# Fitting a minibinder to Protein C10

How can a pair of helices cover a surface that is oily in some places and charged in others? The site on Protein C10 from Endopterygota mixes methionines and phenylalanines with arginines and glutamates, so a binder must bury nonpolar groups without leaving charges cut off from both water and a partner. All structures and binding outcomes here come from computation, and none has been measured.

Target sequence, possibly a single domain of the protein: MASVPGFTLETAKAILTDVLTALNTPENLQKLAEAKENSGNEMLKMMQFVFPLVTQIQMDIIKNYGFPEGREGTVQFAQLIRALEREDSEIAQLHNQVRSYFLPPVTINSSTEASL

Starting 80-residue minibinder: PSKVERRIARLERKLIAYTFAFFAAGQNLKAYERAIKRTSSRRLKRRYKRKFRMYSRMDRIATINAKITLKQYREAEAML

Each step edits the running best, which is replaced only when binding is predicted to improve. Edited residues always belong to the binder, and the partners they touch belong to the target.

## Step 1: Glu12 to Gln

Glu12, on the binder's first helix, forms a salt bridge with target Arg71. What happens when neutral Gln replaces it?

Prediction: Binding is expected to stay about the same. Gln12 makes no lasting target contact, which suggests that the bridge contributes little here. The starting design remains the running best.

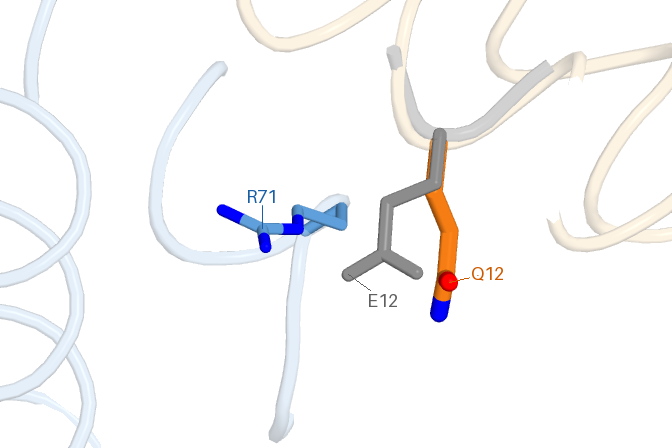
Glu12 to Gln beside target Arg71, with the old side chain gray, the new one orange and the target blue. These views use one predicted model apiece and draw its polar contacts as dashes; the text follows the consensus of the predictions, so the two can differ.

## Step 2: Ile16 to Met, Gln27 to Tyr, Leu70 to Tyr

Ile16 touches target Phe51 and Arg71. Gln27 lies against Leu103 and Val106 and hydrogen-bonds to the Pro104 backbone, while Leu70, on the second helix, meets Arg71 and Glu72. How do a methionine and two tyrosines fare?

Prediction: Together they are predicted to weaken binding greatly. Met16 loses Arg71, and Tyr27 reaches more residues but gives up the backbone bond. Tyr70 hydrogen-bonds to Glu72, while binder Lys30 loses its salt bridge to target Glu85. The added bulk may shift the helices, though no single edit can be blamed.

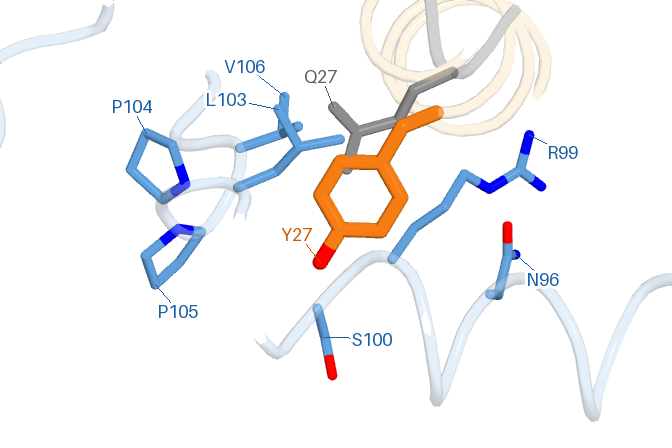
Gln27 to Tyr among target Arg99, Leu103, Pro104 and Val106.

## Step 3: Phe20 to Met, Ala31 to Tyr, Lys67 to Thr

Phe20 nestles among target Met43, Met47, Phe51, Phe102 and Leu103. Ala31 touches Val106, and Lys67 grazes Gln79. What follows from changing all three?

Prediction: Modelled binding diminishes sharply. The variant cannot be placed reliably on the target, so its contacts are unknown. Removing a ring from the nonpolar cluster and crowding Val106 are both plausible causes.

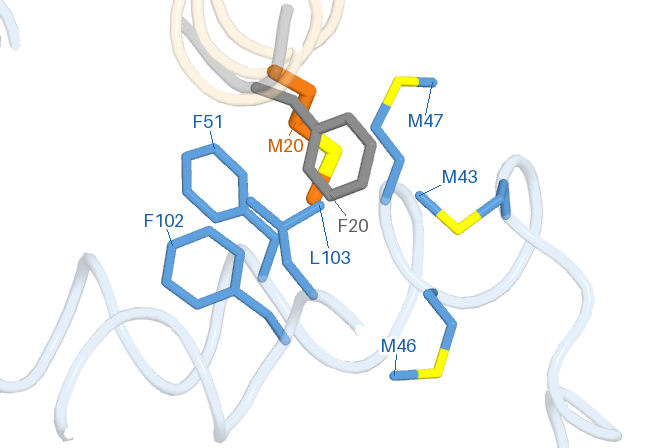
Phe20 to Met, overlaid on the earlier design's pose, with target Met43, Met47, Phe51 and Phe102.

## Step 4: Phe23 to Tyr

Phe23 sits among target Phe51, Ala78, His95, Arg99 and Phe102. What does adding a hydroxyl do?

Prediction: The edit is predicted to strengthen binding, and Tyr23 joins the running best. The ring keeps the same neighbours, so the contacts do not explain the gain. A hydroxyl may suit this partly polar pocket.

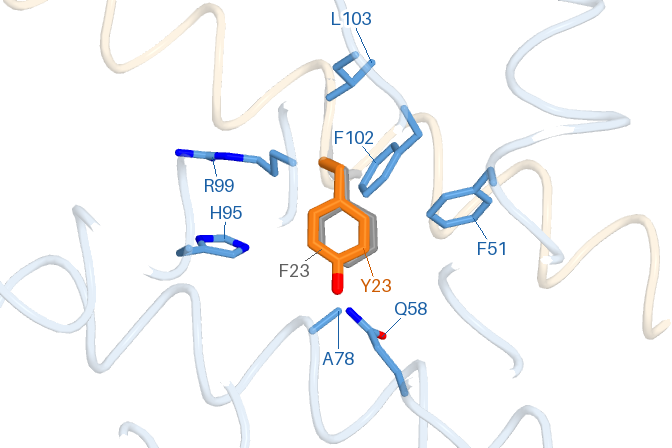
Phe23 to Tyr amid target Phe51, Gln58, His95 and Arg99.

## Step 5: Leu70 to Phe

In the running best, Leu70 rests against target Glu72. How does an aromatic ring compare?

Prediction: It is predicted to weaken binding severely. Phe70 still touches Glu72, so the contacts offer no clear cause, but a rigid, flat ring may fit less well than branched leucine.

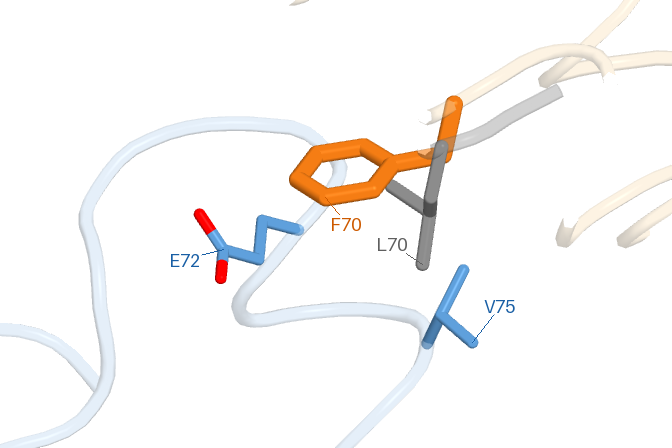
Leu70 to Phe near target Glu72 and Val75.

## Step 6: Glu12 to Asp, Thr19 to Val, Thr63 to Ile

Glu12 now only brushes target Arg71, Thr19 lies against Phe51, and Thr63 scarcely reaches Gln79. What comes of a shorter acid and two nonpolar replacements?

Prediction: The set is predicted to boost binding, and all three edits are carried forward. Asp12 forms a salt bridge with Arg71, Val19 stays on Phe51, and Ile63 settles against Gln79. Binder Lys67 gains a hydrogen bond to target Gln79, and binder Leu70 and Tyr73 meet target Arg71. Both helices seem better seated, though the credit cannot be divided.

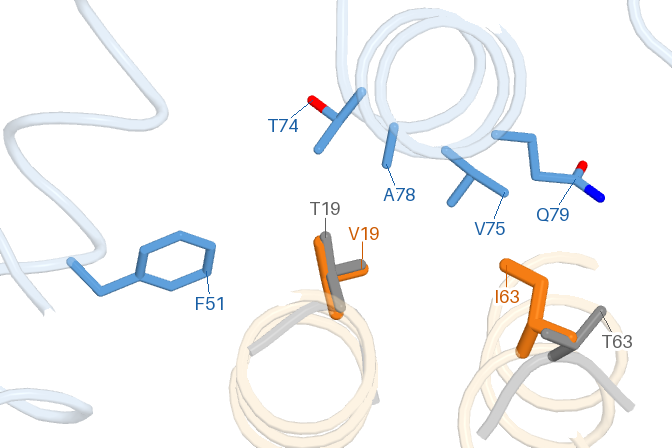
Thr19 to Val and Thr63 to Ile with target Phe51, Val75 and Gln79.

## Step 7: Asn28 to Met

Asn28 touches Val106 in a target loop. Does a nonpolar side chain make a difference?

Prediction: Computed binding hardly moves, so Asn28 stays. Met28 keeps the contact, and binder Ala31 and Ala35 now reach target Ile108, perhaps too peripherally to matter.

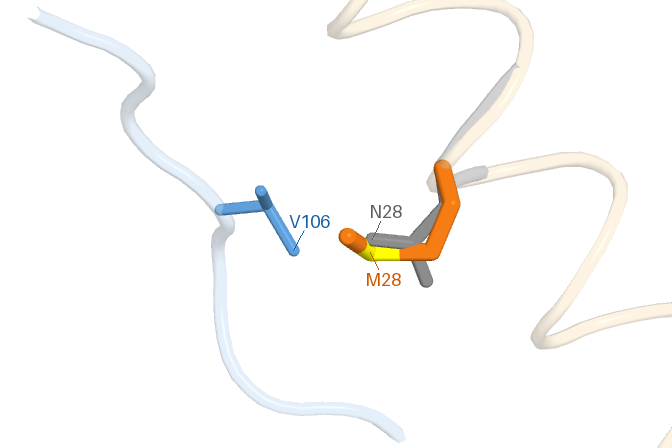
Asn28 to Met beside target Val106.

## Step 8: Leu70 to Trp

Leu70 now contacts target Arg71, Glu72 and Val75. What does tryptophan do in its place?

Prediction: It is expected to diminish binding greatly. Trp70 loses Val75, and binder Tyr73 parts from target Arg71. Taken with the phenylalanine result, this suggests that the spot accommodates aromatic bulk poorly.

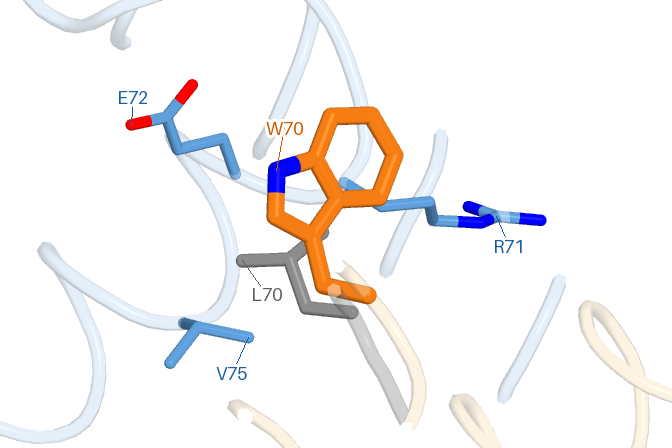
Leu70 to Trp against target Arg71, Glu72 and Val75.

## Step 9: Val19 to Ile

Val19 leans on target Phe51. What is the effect of one more carbon?

Prediction: Binding is predicted to hold level, and Val19 remains. Ile19 touches Val75 as well as Phe51, so there appears to be room for the carbon but little reward.

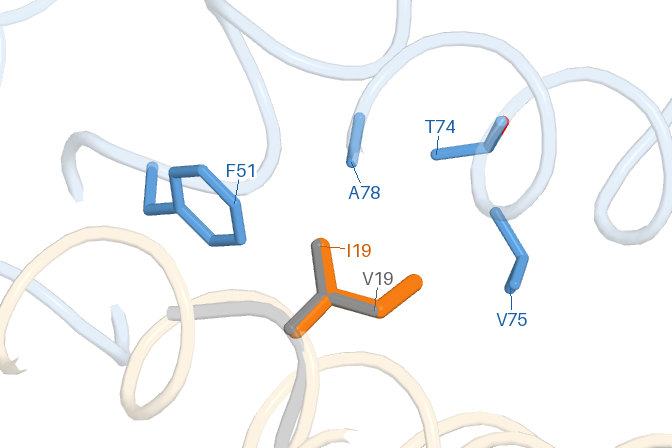
Val19 to Ile near target Phe51 and Val75.

## Step 10: Val19 to Trp, Ala24 to Asp, Ile63 to Thr

Val19 contacts target Phe51, Ala24 meets Leu103, and Ile63 meets Gln79. How does the interface respond to a ring, an acid and a restored threonine?

Prediction: The combination is predicted to weaken binding markedly. Trp19 adds Thr55, Thr74 and Val75 to its neighbours, and Asp24 lies against Leu103. Thr63 hardly reaches Gln79, which also loses its hydrogen bond from binder Lys67. Crowding, a charge beside leucine and a looser second helix could each contribute.

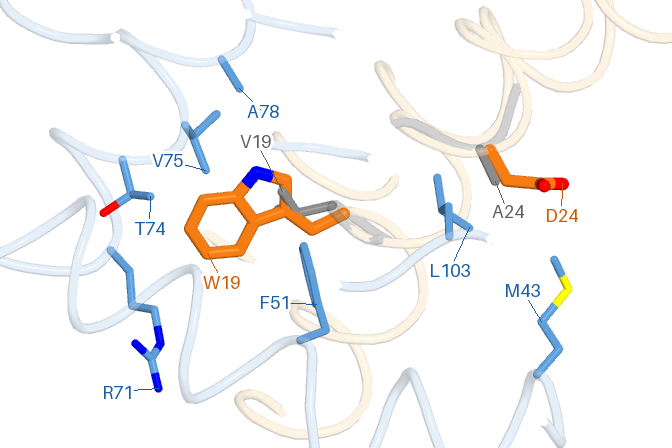
Val19 to Trp and Ala24 to Asp with target Phe51, Val75 and Leu103.

## Step 11: Phe20 to Ile, Tyr23 to Trp, Tyr32 to Asp

Phe20 and Tyr23 occupy adjoining pockets that share target Phe51 and Phe102, while Tyr32 covers Ile108. What if all three are exchanged?

Prediction: Predicted binding weakens by a wide margin. Ile20 loses Met43, Met47 and Leu103. Trp23 leaves Phe51, although it gains Gln58 and a backbone hydrogen bond with Arg99. Neither Asp32 nor binder Tyr48 holds target Ile108. Lost nonpolar coverage is a likely cause, with each edit's share unknown.

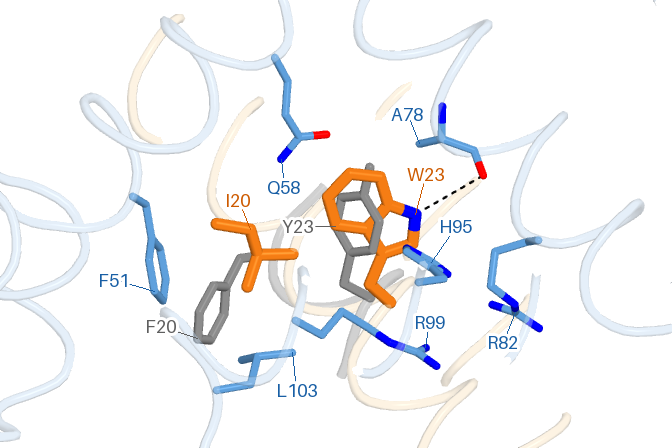
Tyr23 to Trp and Phe20 to Ile among target Phe51, Gln58, Arg99 and Leu103.

## Step 12: Val19 to Ile, Gln27 to Leu, Tyr48 to Phe

Val19 touches target Phe51, Gln27 hydrogen-bonds to the Pro104 backbone, and Tyr48 rests on Ile108. What happens when all become more hydrophobic?

Prediction: No appreciable change in binding is expected, and the edits are left behind. Ile19 adds Thr74 and Val75, Phe48 keeps Ile108, and Leu27 lies on Leu103 and Val106 without the backbone bond. That bond seems dispensable, unless the extra packing offsets its loss.

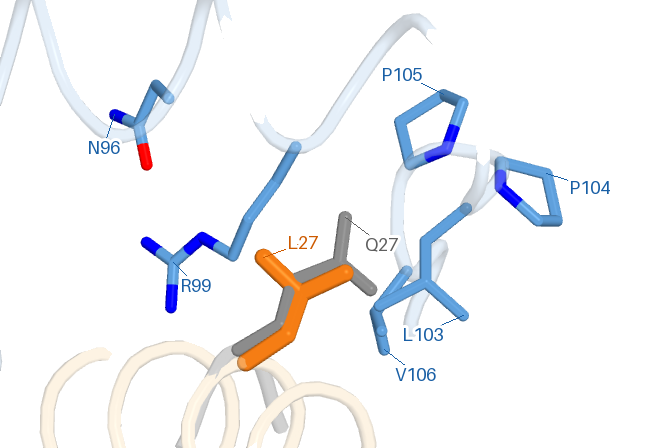
Gln27 to Leu beside target Leu103, Pro104 and Val106.

## Step 13: Ile16 to Gln, Leu29 to Ala, Lys30 to Asp

Ile16 contacts target Phe51 and Arg71, and Leu29 skims Arg82. Lys30 pairs with Glu85 and hydrogen-bonds to Asn96, but sits near positive Arg99. How does this set, with its charge reversal, fare?

Prediction: It is predicted to strengthen binding and becomes the running best. Gln16 touches Pro52 and Arg71, Ala29 still skims Arg82, and Asp30 forms a salt bridge with Arg82 despite nearby Glu85. An acid may suit this arginine-rich patch, though that edit is not tested alone.

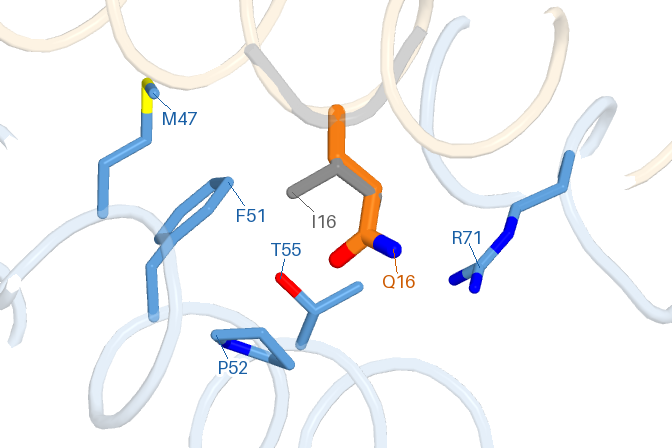
Ile16 to Gln near target Phe51, Pro52 and Arg71.

## Step 14: Arg74 to Glu

Arg74 makes a salt bridge with target Glu72. What does reversing its charge do?

Prediction: Modelled binding is essentially unchanged, and Arg74 is retained. Glu74 now lies near a like charge, but water may screen the repulsion at this end of the interface.

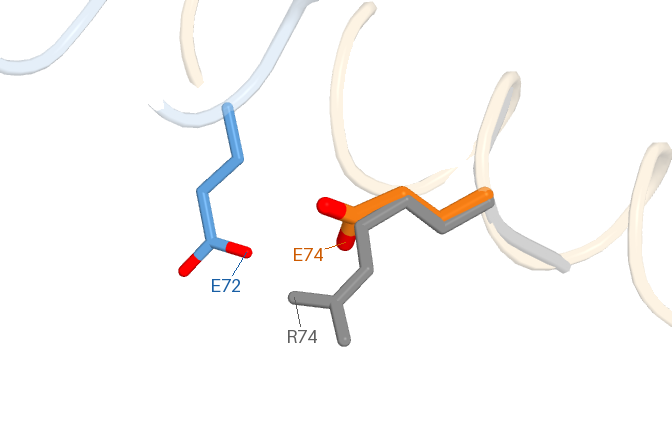
Arg74 to Glu beside target Glu72.

## Step 15: Asp12 to Glu, Phe22 to Tyr, Tyr32 to Asn

Asp12 pairs with target Arg71, and Phe22 lies across Ala78, Gln79 and Arg82. Tyr32 touches Ile108 and hydrogen-bonds to Glu113. Do these replacements shift the balance?

Prediction: Binding is computed to be similar, so the running best stands. Glu12 and Tyr22 keep the same partners, and Asn32 retains Ile108 without the hydrogen bond. Binder Gln16 trades target Arg71 for Phe51 and the Met47 backbone. Most of the interface survives, which probably explains the tie.

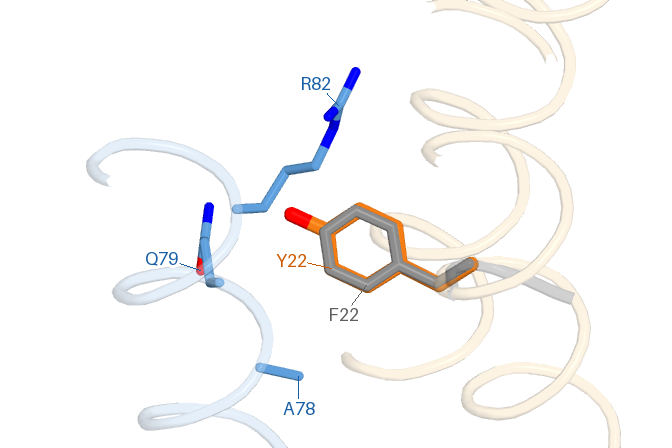
Phe22 to Tyr against target Ala78, Gln79 and Arg82.

## Step 16: Arg7 to Lys, Gln16 to Ile, Arg38 to Lys

Neither arginine has a stable target partner, while Gln16 touches Pro52 and Arg71. What happens when isoleucine returns alongside two lysines?

Prediction: Expected binding stays much the same, and none is adopted. Ile16 regains Phe51, and binder Tyr23 loses a hydrogen bond that it makes to target Gln58 in the running best. This hints that the bond is optional and that position 16 did not drive the gain in step 13.

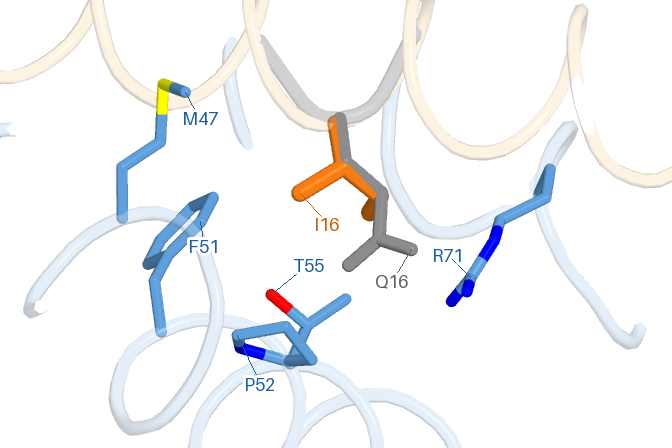
Gln16 to Ile near target Phe51, Pro52 and Arg71.

## Step 17: Tyr32 to Phe, Lys51 to Leu, Lys67 to Arg

Tyr32 contacts target Ile108 and hydrogen-bonds to Glu113, which Lys51 just brushes. Lys67 hydrogen-bonds to Gln79. What is the net effect of the three edits?

Prediction: They are predicted to leave binding about where it is and are not kept. Phe32 holds only Ile108, Leu51 has no steady partner, and Arg67 preserves the bond to Gln79. The contacts with Glu113 appear to add little.

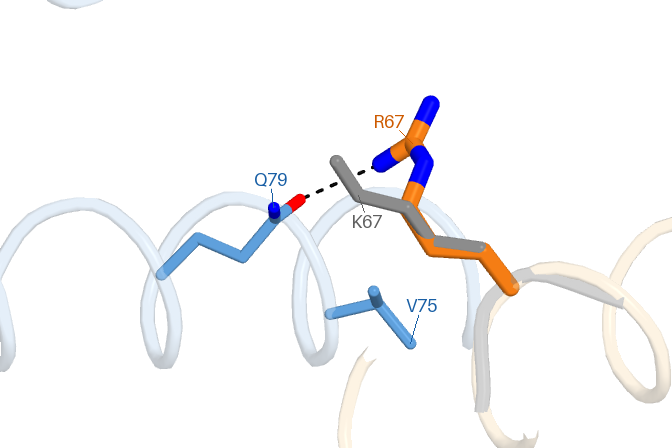
Lys67 to Arg with target Val75 and Gln79.

## Step 18: Tyr23 to Phe, Asp30 to Gln, Arg74 to Lys

Tyr23 hydrogen-bonds to target Gln58 from its pocket, Asp30 pairs with Arg82, and Arg74 pairs with Glu72. What follows from removing the hydroxyl, neutralizing the acid and swapping the base?

Prediction: The edits are predicted to diminish binding. Phe23 loses the Gln58 bond, Gln30 exchanges the salt bridge for hydrogen bonds to Glu85 and Arg99, and Lys74 keeps its pairing. Step 4 points to the missing hydroxyl as one likely cause, and losing the acid may add to it.

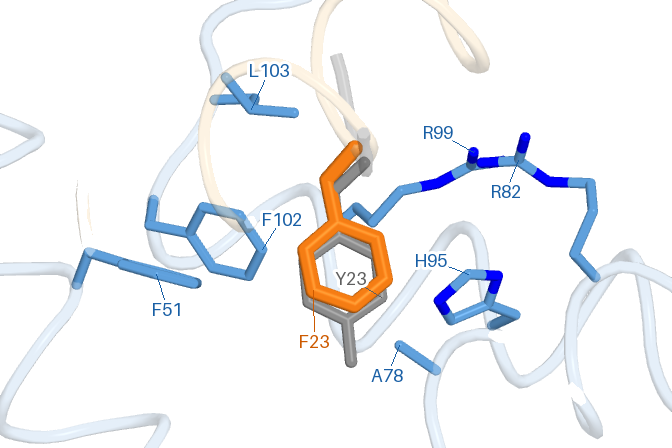
Tyr23 to Phe amid target Phe51, His95, Arg99 and Phe102.

## Step 19: Arg47 to Leu

Arg47 lies along target Glu113 and forms a salt bridge with it. How does uncharged leucine compare?

Prediction: Binding is predicted to remain comparable, so Arg47 stays. Leu47 touches Glu113 without the bridge, again suggesting that this target charge matters little.

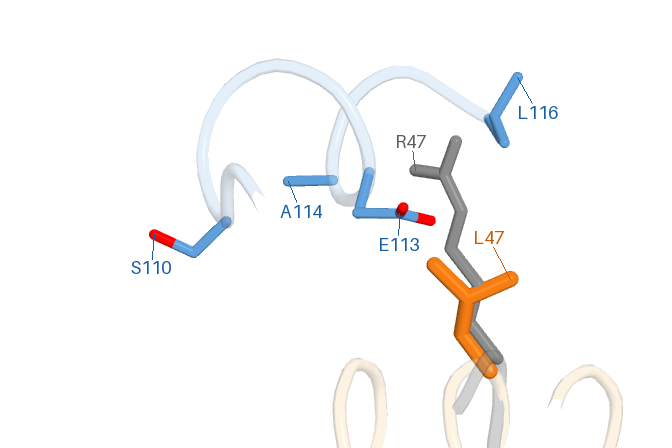
Arg47 to Leu near target Ser110, Glu113 and Ala114.

## The resulting design

The best design overall comes from step 13 and carries Asp12, Gln16, Val19, Tyr23, Ala29, Asp30 and Ile63. Together, these edits are predicted to strengthen binding greatly over the start.

Final sequence: PSKVERRIARLDRKLQAYVFAFYAAGQNADAYERAIKRTSSRRLKRRYKRKFRMYSRMDRIAIINAKITLKQYREAEAML

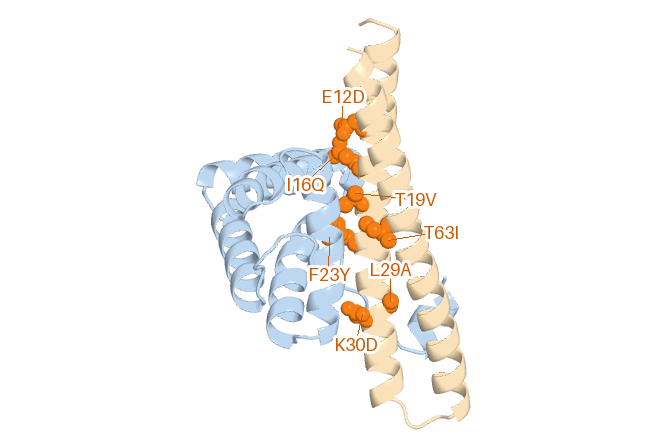
The final complex, with the target pale blue, the binder pale orange and side chains that differ from the start as orange spheres.

## What this target wants from a binder

The predictions favor an aromatic centre on the binder's first helix: Phe20 against the target's methionines and phenylalanines, Tyr23 in the partly polar pocket beside it, and Phe or Tyr at position 22. Of the gains, only that from Tyr23 is isolated by a single edit.

Around this centre, the favored binders have Val or Ile at position 19 against target Phe51, Ile63 against target Gln79, and Leu70 against target Arg71, Glu72 and Val75. They also place Asp30 near target Arg82. Support for positions 19, 30 and 63 comes mainly from grouped edits. The outlying salt bridges from binder positions 12, 47 and 74 can each be removed with little predicted effect.

The clearest thing to avoid is an aromatic ring at binder position 70. Grouped edits also argue against replacing Phe20 with an aliphatic residue, putting Trp at 19 or 23, or placing an acid at 24. Throughout, the predictions favor side chains that match the local shape and polarity over those that simply reach more of the target.